The surface this binder covers is a patch of beta strands, rich in leucine, valine and other nonpolar side chains, with a few charged residues and loops around it. It belongs to an S1 motif domain-containing protein from the fungal group Agaricomycotina, and the binder is a helical minibinder of 68 residues. Every structure and verdict here comes from prediction, and none has been measured.

Target sequence: MSDILLPGQPLPLPPRAPLPLPGPGTYKRGATLRSSLLGLPTISSTASVRAPASPPPVPQQGSIVLGKITHLSPTAATLAILVVDGLSLPATDEFVGVIRSQDVRSTEKDRIRIGECFRGGDVVRAQVLSLGDARSYYLSTARNELGVVFATSEAGATMQPVSWQEMRCPRTGQLEKRKCAKPEGI

Starting binder: SKEERRRILRKIRRWLKNNGKKFLSEKEIKEVKKEIKKLSVESLEILYELMLAMDRGVPDNIVDFAKQ

Predicted structure:
Amino acid sequence: MSDILLPGQPLPLPPRAPLPLPGPGTYKRGATLRSSLLGLPTISSTASVRAPASPPPVPQQGSIVLGKITHLSPTAATLAILVVDGLSLPATDEFVGVIRSQDVRSTEKDRIRIGECFRGGDVVRAQVLSLGDARSYYLSTARNELGVVFATSEAGATMQPVSWQEMRCPRTGQLEKRKCAKPEGI
Amino acid sequence: SKEERRRILRKIRRWLKNNGKKFLSEKEIKEVKKEIKKLSVESLEILYELMLAMDRGVPDNIVDFAKQ
Repeated sequence: MSDILLPGQPLPLPPRAPLPLPGPGTYKRGATLRSSLLGLPTISSTASVRAPASPPPVPQQGSIVLGKITHLSPTAATLAILVVDGLSLPATDEFVGVIRSQDVRSTEKDRIRIGECFRGGDVVRAQVLSLGDARSYYLSTARNELGVVFATSEAGATMQPVSWQEMRCPRTGQLEKRKCAKPEGI
Repeated sequence: SKEERRRILRKIRRWLKNNGKKFLSEKEIKEVKKEIKKLSVESLEILYELMLAMDRGVPDNIVDFAKQ
């Protein structure tokens, strides 16, 4: 039932039912329906076959992404993009995101210090502004719901946000500066 | 909205059923199911995104996130 069909392969039809109408990805050959492509069948009053893999989600302008900080410079943070619009990316070639200092907050853009917003390993929720090079994207955290959603303290504990600009290590009580996404309870 | 909340809760519960034991103990799964009833839609969306990232090396502390 959920097996992938090869081009030319007969659809697994119930023997007692009338032949379904040929839908996308199928064709009729005598009293049978066959797949015209490599894919997964759906059989109802109409029979169809669709490719088993839609192309993986590709970040596009306006997409919400989740990524992990891999590199910081004085003017930008670089992310490996892991999730796009609520769908995980396959573990294949990297999509890379870049948050420029001017894209961190909607206000005070020329006063942003990247090292006070993000650290390596932070998990960040961001929105795609535009395409960069191939598999590279400019991102923004200039909305309250965007920013660091998960960070580990220098002591190795999961931090809790205490404001829009700070997270606390529960083990040591120390504060670390981050551009926080609006978490529950703030 | 109420409909948006229902949709994201359905996704989270499906993920827990299909993948939860790979990453979480039964106690942790039960605790997450309890806490998601209290979270806003926005927080539920972030939680789900963290769940999707768990097999890509994101830390296993999503229970701590859900308790915030």

At the start, the binder's third helix lays Ile46, Leu50 and Leu52 against the target, while its Glu45 and Glu49 form salt bridges with target Arg125. The loop after that helix passes over target Phe150. Each mutant is built on the working design, meaning the best so far, and judged against it.

The first mutant changes binder aspartate 60 to leucine, at a loop position with no steady target contact. The substitution is predicted to make the design bind far better. Leu60 settles against target Phe150, which binder Pro59 no longer touches, and binder Arg56 and Asp64 gain hydrogen bonds to the target's Leu82 backbone and Thr158, respectively. An aromatic ring probably makes a better neighbour for a hydrocarbon than for a charge that prefers water. Leu60 is carried forward.

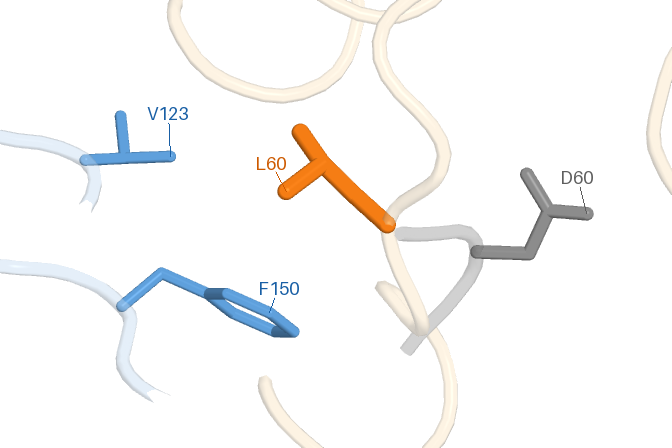
Binder aspartate 60 to leucine, with the old side chain in gray, the new one in orange, and target Val123 and Phe150 in blue. These views use one predicted model apiece and draw its polar contacts as dashes; the discussion ignores those that don't recur across predictions.

Binder Leu50, in the third helix, rests on target Val123 and Phe150 in the starting model. Changing leucine 50 to lysine gives a mutant to drop, with far worse predicted binding. The model cannot place this binder with any confidence, so there are no new contacts to read. The likely cost is pushing a positive charge into a nonpolar patch.

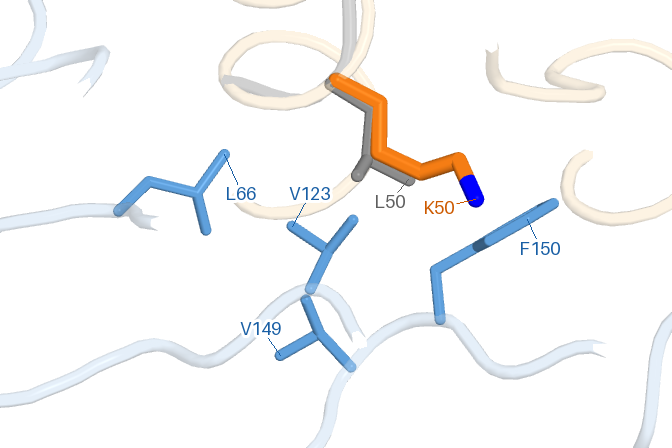
Leucine 50 to lysine, overlaid on the earlier design's pose, with target Leu66, Val123, Val149 and Phe150.

The next mutant pairs isoleucine 46 to methionine with glutamate 49 to glutamine. In the working design, binder Ile46 touches target Val149, and binder Glu49 forms a salt bridge with target Arg125. With both substitutions in place, the binder is predicted to fall far short of the working design. Met46 still reaches Val149, but the neutral Gln49 only grazes Arg125 and its neighbours. The lost charge pair is a plausible cause, though the methionine may share the blame.

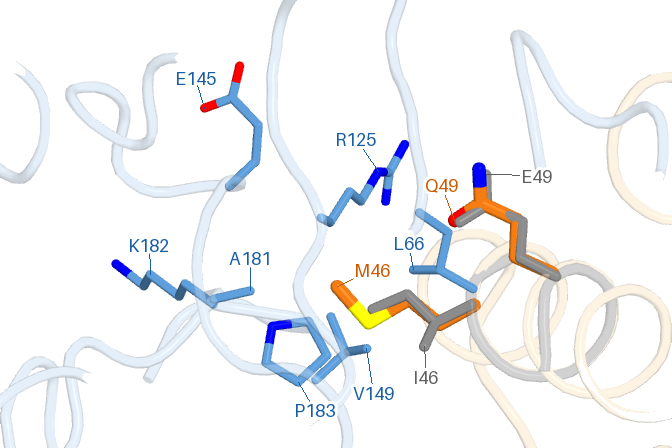
Isoleucine 46 to methionine and glutamate 49 to glutamine, among target residues including Leu66, Arg125 and Val149.

Binder Leu52 sits where a target strand gives way to a loop, against Val83, Leu87 and Ser88. In the leucine 52 to tyrosine mutant, modelled recognition of the target is far poorer than in the working design. The tyrosine keeps only the contact with Ser88, which suggests that its large, flat ring cannot fit beside the two nonpolar residues.

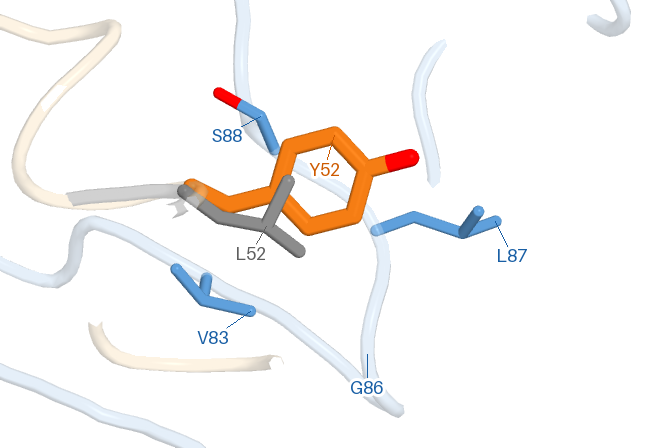
Leucine 52 to tyrosine, beside target Val83, Gly86, Leu87 and Ser88.

Changing isoleucine 46 to leucine moves a methyl branch on the binder side chain that meets target Val149. Predicted binding strength comes out lower than for the working design. Leu46 still meets Val149, but other contacts shift: despite some gains, binder Leu50 leaves target Val123 and binder Leu52 leaves target Leu87. Isoleucine's shape may help seat the whole helix.

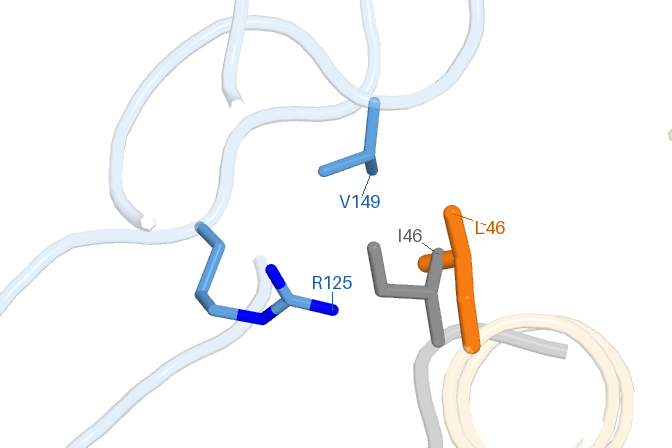
Isoleucine 46 to leucine, with target Arg125 and Val149.

Another mutant combines isoleucine 46 to arginine with leucine 52 to glutamate. The binder's isoleucine lies against target Val149, and its leucine against target Val83, Leu87 and Ser88. Of the two designs, the better predicted binder is by far the working design. No reliable arrangement of the complex emerges for the mutant. Charges at two largely nonpolar sites are probably costly to bury, although their effects cannot be separated.

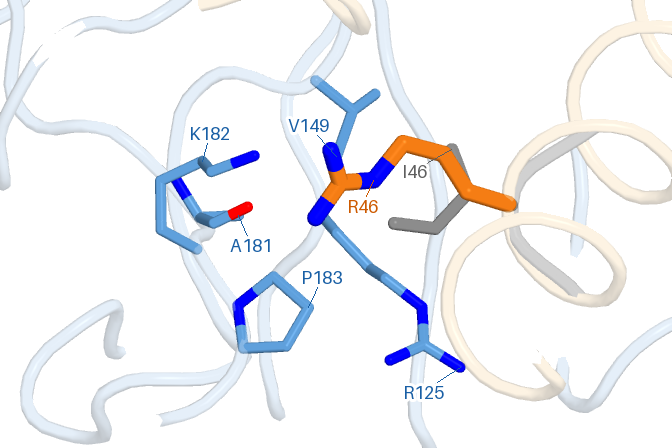
Isoleucine 46 to arginine, overlaid on the earlier design's pose, near target Arg125, Val149 and Ala181 to Pro183.

Next comes leucine 52 to threonine, again at the binder position facing target Val83, Leu87 and Ser88. This substitution makes the design bind worse in the prediction. Thr52 touches the same residues, so the contacts alone do not explain the loss. A shorter, partly polar side chain may simply fill the site less well.

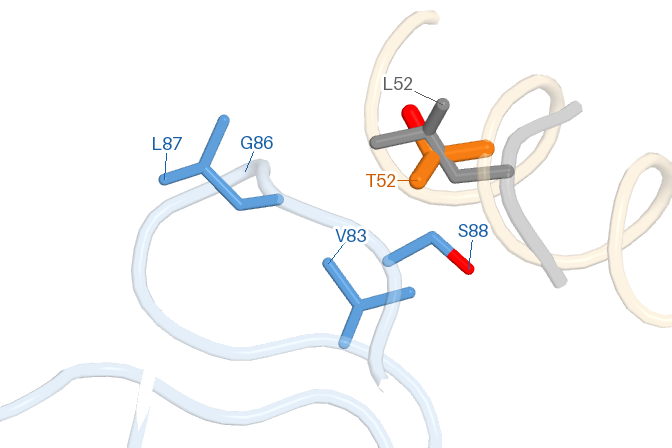
Leucine 52 to threonine, beside target Val83, Gly86, Leu87 and Ser88.

In the binder's fourth helix, Asp64 leans on target Thr158 and hydrogen bonds to it. The aspartate 64 to threonine mutant is one to discard, as it is expected to bind far worse. Thr64 stays against Thr158 without the hydrogen bond, and binder Leu50 loses target Val123. Those losses seem to outweigh new hydrogen bonds from binder Ser40 and Ser43 to target Glu184.

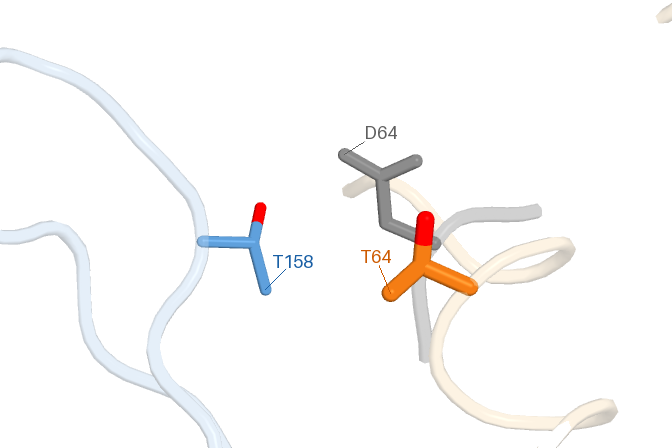
Aspartate 64 to threonine, next to target Thr158.

Leucine 52 to tyrosine now appears together with leucine 60 to methionine. The first of these binder leucines touches target Val83, Leu87 and Ser88, and the second target Phe150. With this pair in place, the modelled binder badly underperforms the working design. Tyr52 again holds only Ser88, while Met60 stays on Phe150. The tyrosine is very damaging by itself, so this says little about the methionine.

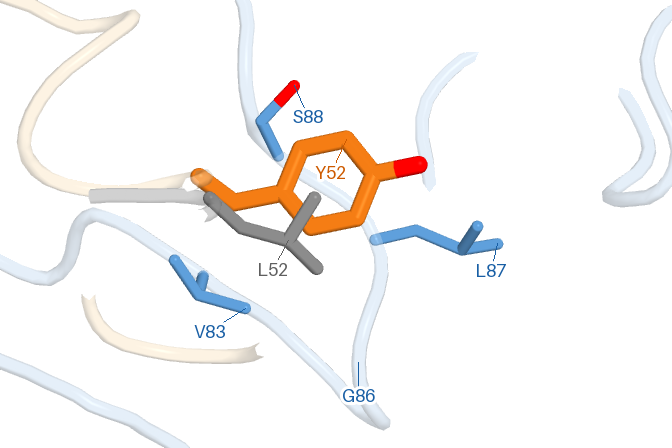
Leucine 52 to tyrosine in the double mutant, with target Val83, Gly86, Leu87 and Ser88.

Changing leucine 60 to serine alters the binder's loop contact with target Phe150 on its own. Computed recognition of the target is much poorer than in the working design. Ser60 still touches the ring, but a small, polar side chain presumably covers it less effectively. That reading also fits leucine's advantage over the original aspartate.

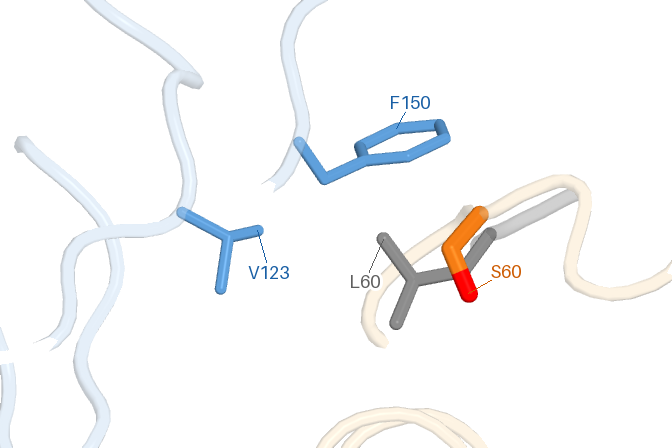
Leucine 60 to serine, with target Val123 and Phe150.

Binder Tyr48, in the third helix, only brushes target Gly86. For the tyrosine 48 to glutamine mutant, predicted binding strength seems about level with the working design. The glutamine makes the same glancing contact, so this position probably contributes little to the interface. The working design keeps its tyrosine.

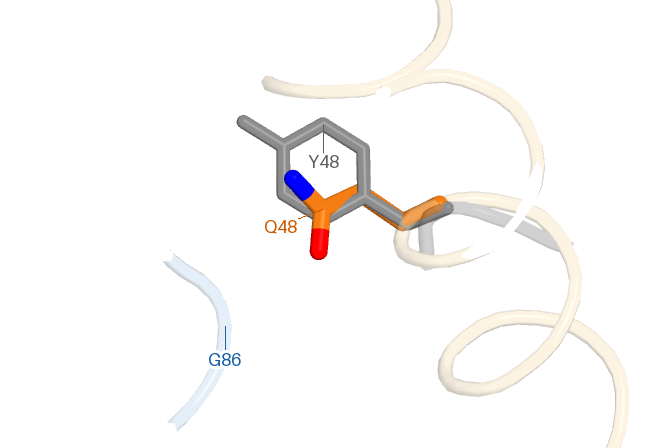
Tyrosine 48 to glutamine, near target Gly86.

Near the start of the same helix, binder Glu42 rests against target Pro183, and the next mutant changes glutamate 42 to tyrosine. Between this and the working design, the better predicted binder is the mutant. Tyr42 lies against target Glu145, Lys182 and Glu184 and hydrogen bonds to the backbones of the first two. Binder Ser40 also regains its hydrogen bond to Glu184, and binder Glu45 its salt bridge with target Arg125. Tyrosine offers both a broad ring and a hydroxyl, and removing a negative charge near target glutamates may help too. Tyr42 joins the working design.

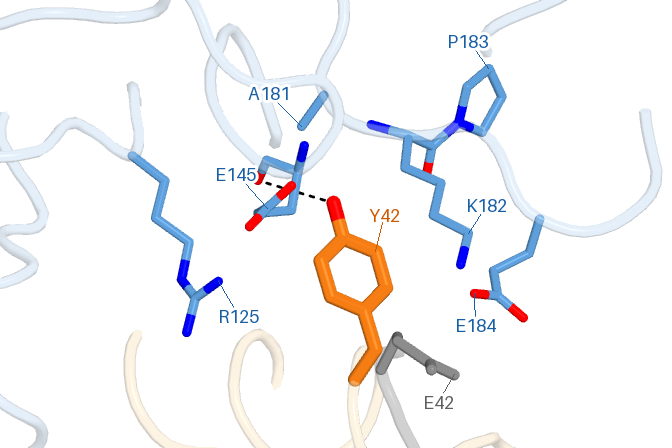
Glutamate 42 to tyrosine, among target residues including Glu145, Lys182, Pro183 and Glu184.

On this background, isoleucine 46 to leucine is combined with valine 58 to tryptophan. Binder Ile46 now touches target Arg125 and Val149, while Val58, in the binder's loop, touches target Leu82. Together the substitutions are predicted to make binding far worse. Trp58 spreads over target Gly67, Lys68, Leu82 and Val123, but Leu46 loses Arg125, binder Leu50 trades Val123 for target Phe150, and binder Arg56 loses its hydrogen bond to the Leu82 backbone. The bulky ring may displace its neighbours, though Leu46 has already proved unfavourable alone.

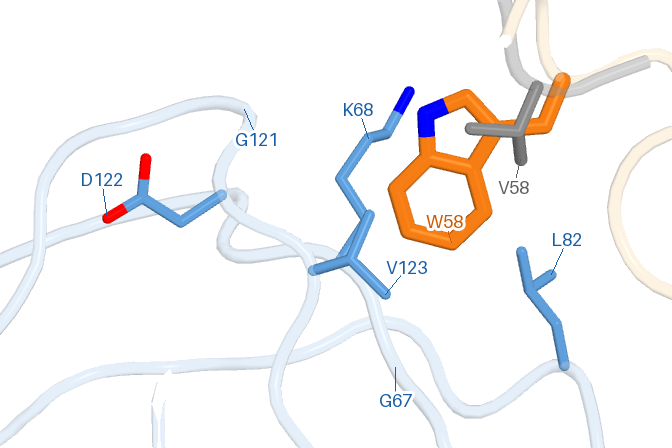
Valine 58 to tryptophan, among target residues including Gly67, Lys68, Leu82 and Val123.

Valine 58 to arginine changes just that binder loop residue, which sits on target Leu82. This mutant is set aside, with far worse computed binding. Arg58 leaves Leu82 and hardly reaches target Lys68, and the salt bridge between binder Glu45 and target Arg125 disappears. A long, positive side chain is probably a poor match for a site between a leucine and a lysine.

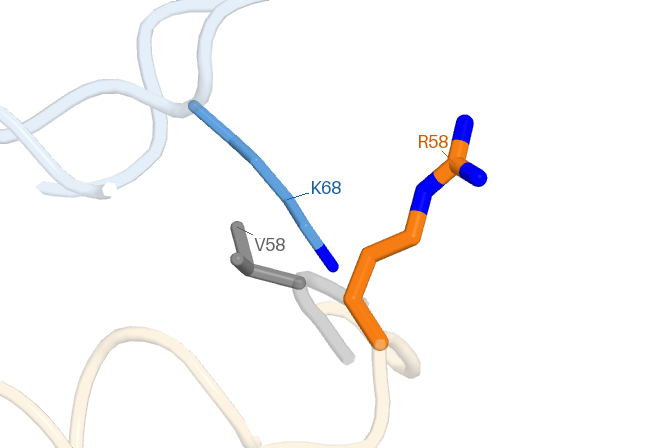
Valine 58 to arginine, with the old binder overlaid on the new pose, near target Lys68.

Two binder loop positions change next, serine 40 to histidine and asparagine 61 to valine. The serine hydrogen bonds to target Glu184, and the asparagine lies against target Phe150. With these in place, the binder is expected to trail the working design by a wide margin. Its position on the target is too uncertain for contacts to explain why. Serine and asparagine often stabilise helix ends and turns, so either substitution might disturb the binder's own shape.

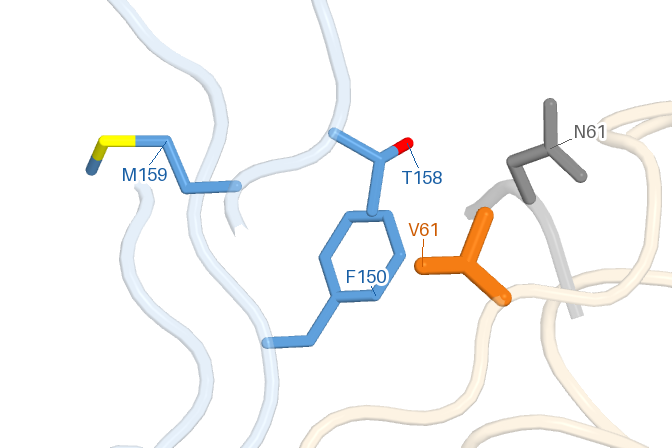
Asparagine 61 to valine, overlaid on the earlier design's pose, with target Phe150, Thr158 and Met159.

Serine 43 to arginine comes paired with phenylalanine 65 to tryptophan. Binder Ser43 only skims target Glu184, and binder Phe65 scarcely meets target Val149. In this mutant, predicted recognition of the target improves on the working design. Arg43 rests against Glu184, while Trp65 lies on target Phe150 and hydrogen bonds to the Val149 backbone. Binder Leu50 regains Phe150 as binder Asn61 leaves it, and binder Asp64 loses its hydrogen bond to target Thr158. Tryptophan brings a ring NH that phenylalanine lacks, and arginine complements a nearby negative charge, so either or both could be responsible. Both are kept.

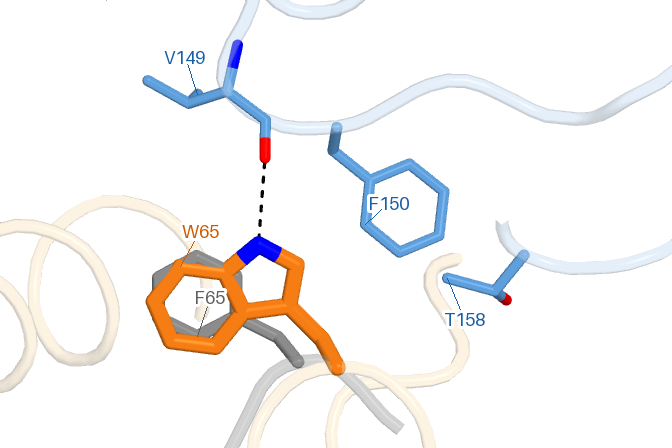
Phenylalanine 65 to tryptophan, with target Val149, Phe150 and Thr158.

That mutant is the best design overall, with a confidently modelled interface and far better predicted binding than the start. It carries glutamate 42 to tyrosine, serine 43 to arginine, aspartate 60 to leucine and phenylalanine 65 to tryptophan.

Final binder: SKEERRRILRKIRRWLKNNGKKFLSEKEIKEVKKEIKKLSVYRLEILYELMLAMDRGVPLNIVDWAKQ

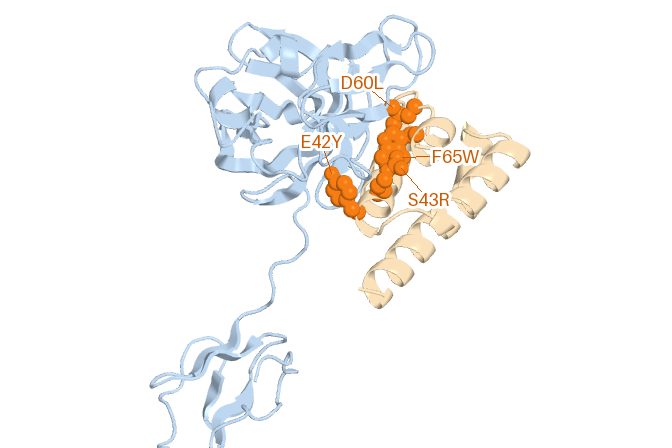
The whole final complex, with the target in pale blue, the binder in pale orange, and side chains that differ from the start as orange spheres.

For this target, the predictions favor a nonpolar core of well-fitted side chains. That means isoleucine at binder position 46 against target Val149, and leucines at 50 over target Val123 and Phe150, at 52 beside target Val83 and Leu87, and at 60 on Phe150. A compact valine suits binder position 58.

Around that core, they favor polar groups with specific partners: binder Glu45 and Glu49 facing target Arg125, binder Asp64 by target Thr158, and binder Tyr42 and Arg56 hydrogen bonding to the target's backbone. Binder Arg43 and Trp65 are supported as a pair, while position 48 accepts tyrosine or glutamine.

The predictions argue against charges in the nonpolar core, small polar replacements for binder Leu52 or Leu60, tyrosine at 52 and arginine at 58. Even leucine in place of isoleucine at 46 carries a predicted cost, so a side chain on this surface appears to need the right shape as well as the right chemistry.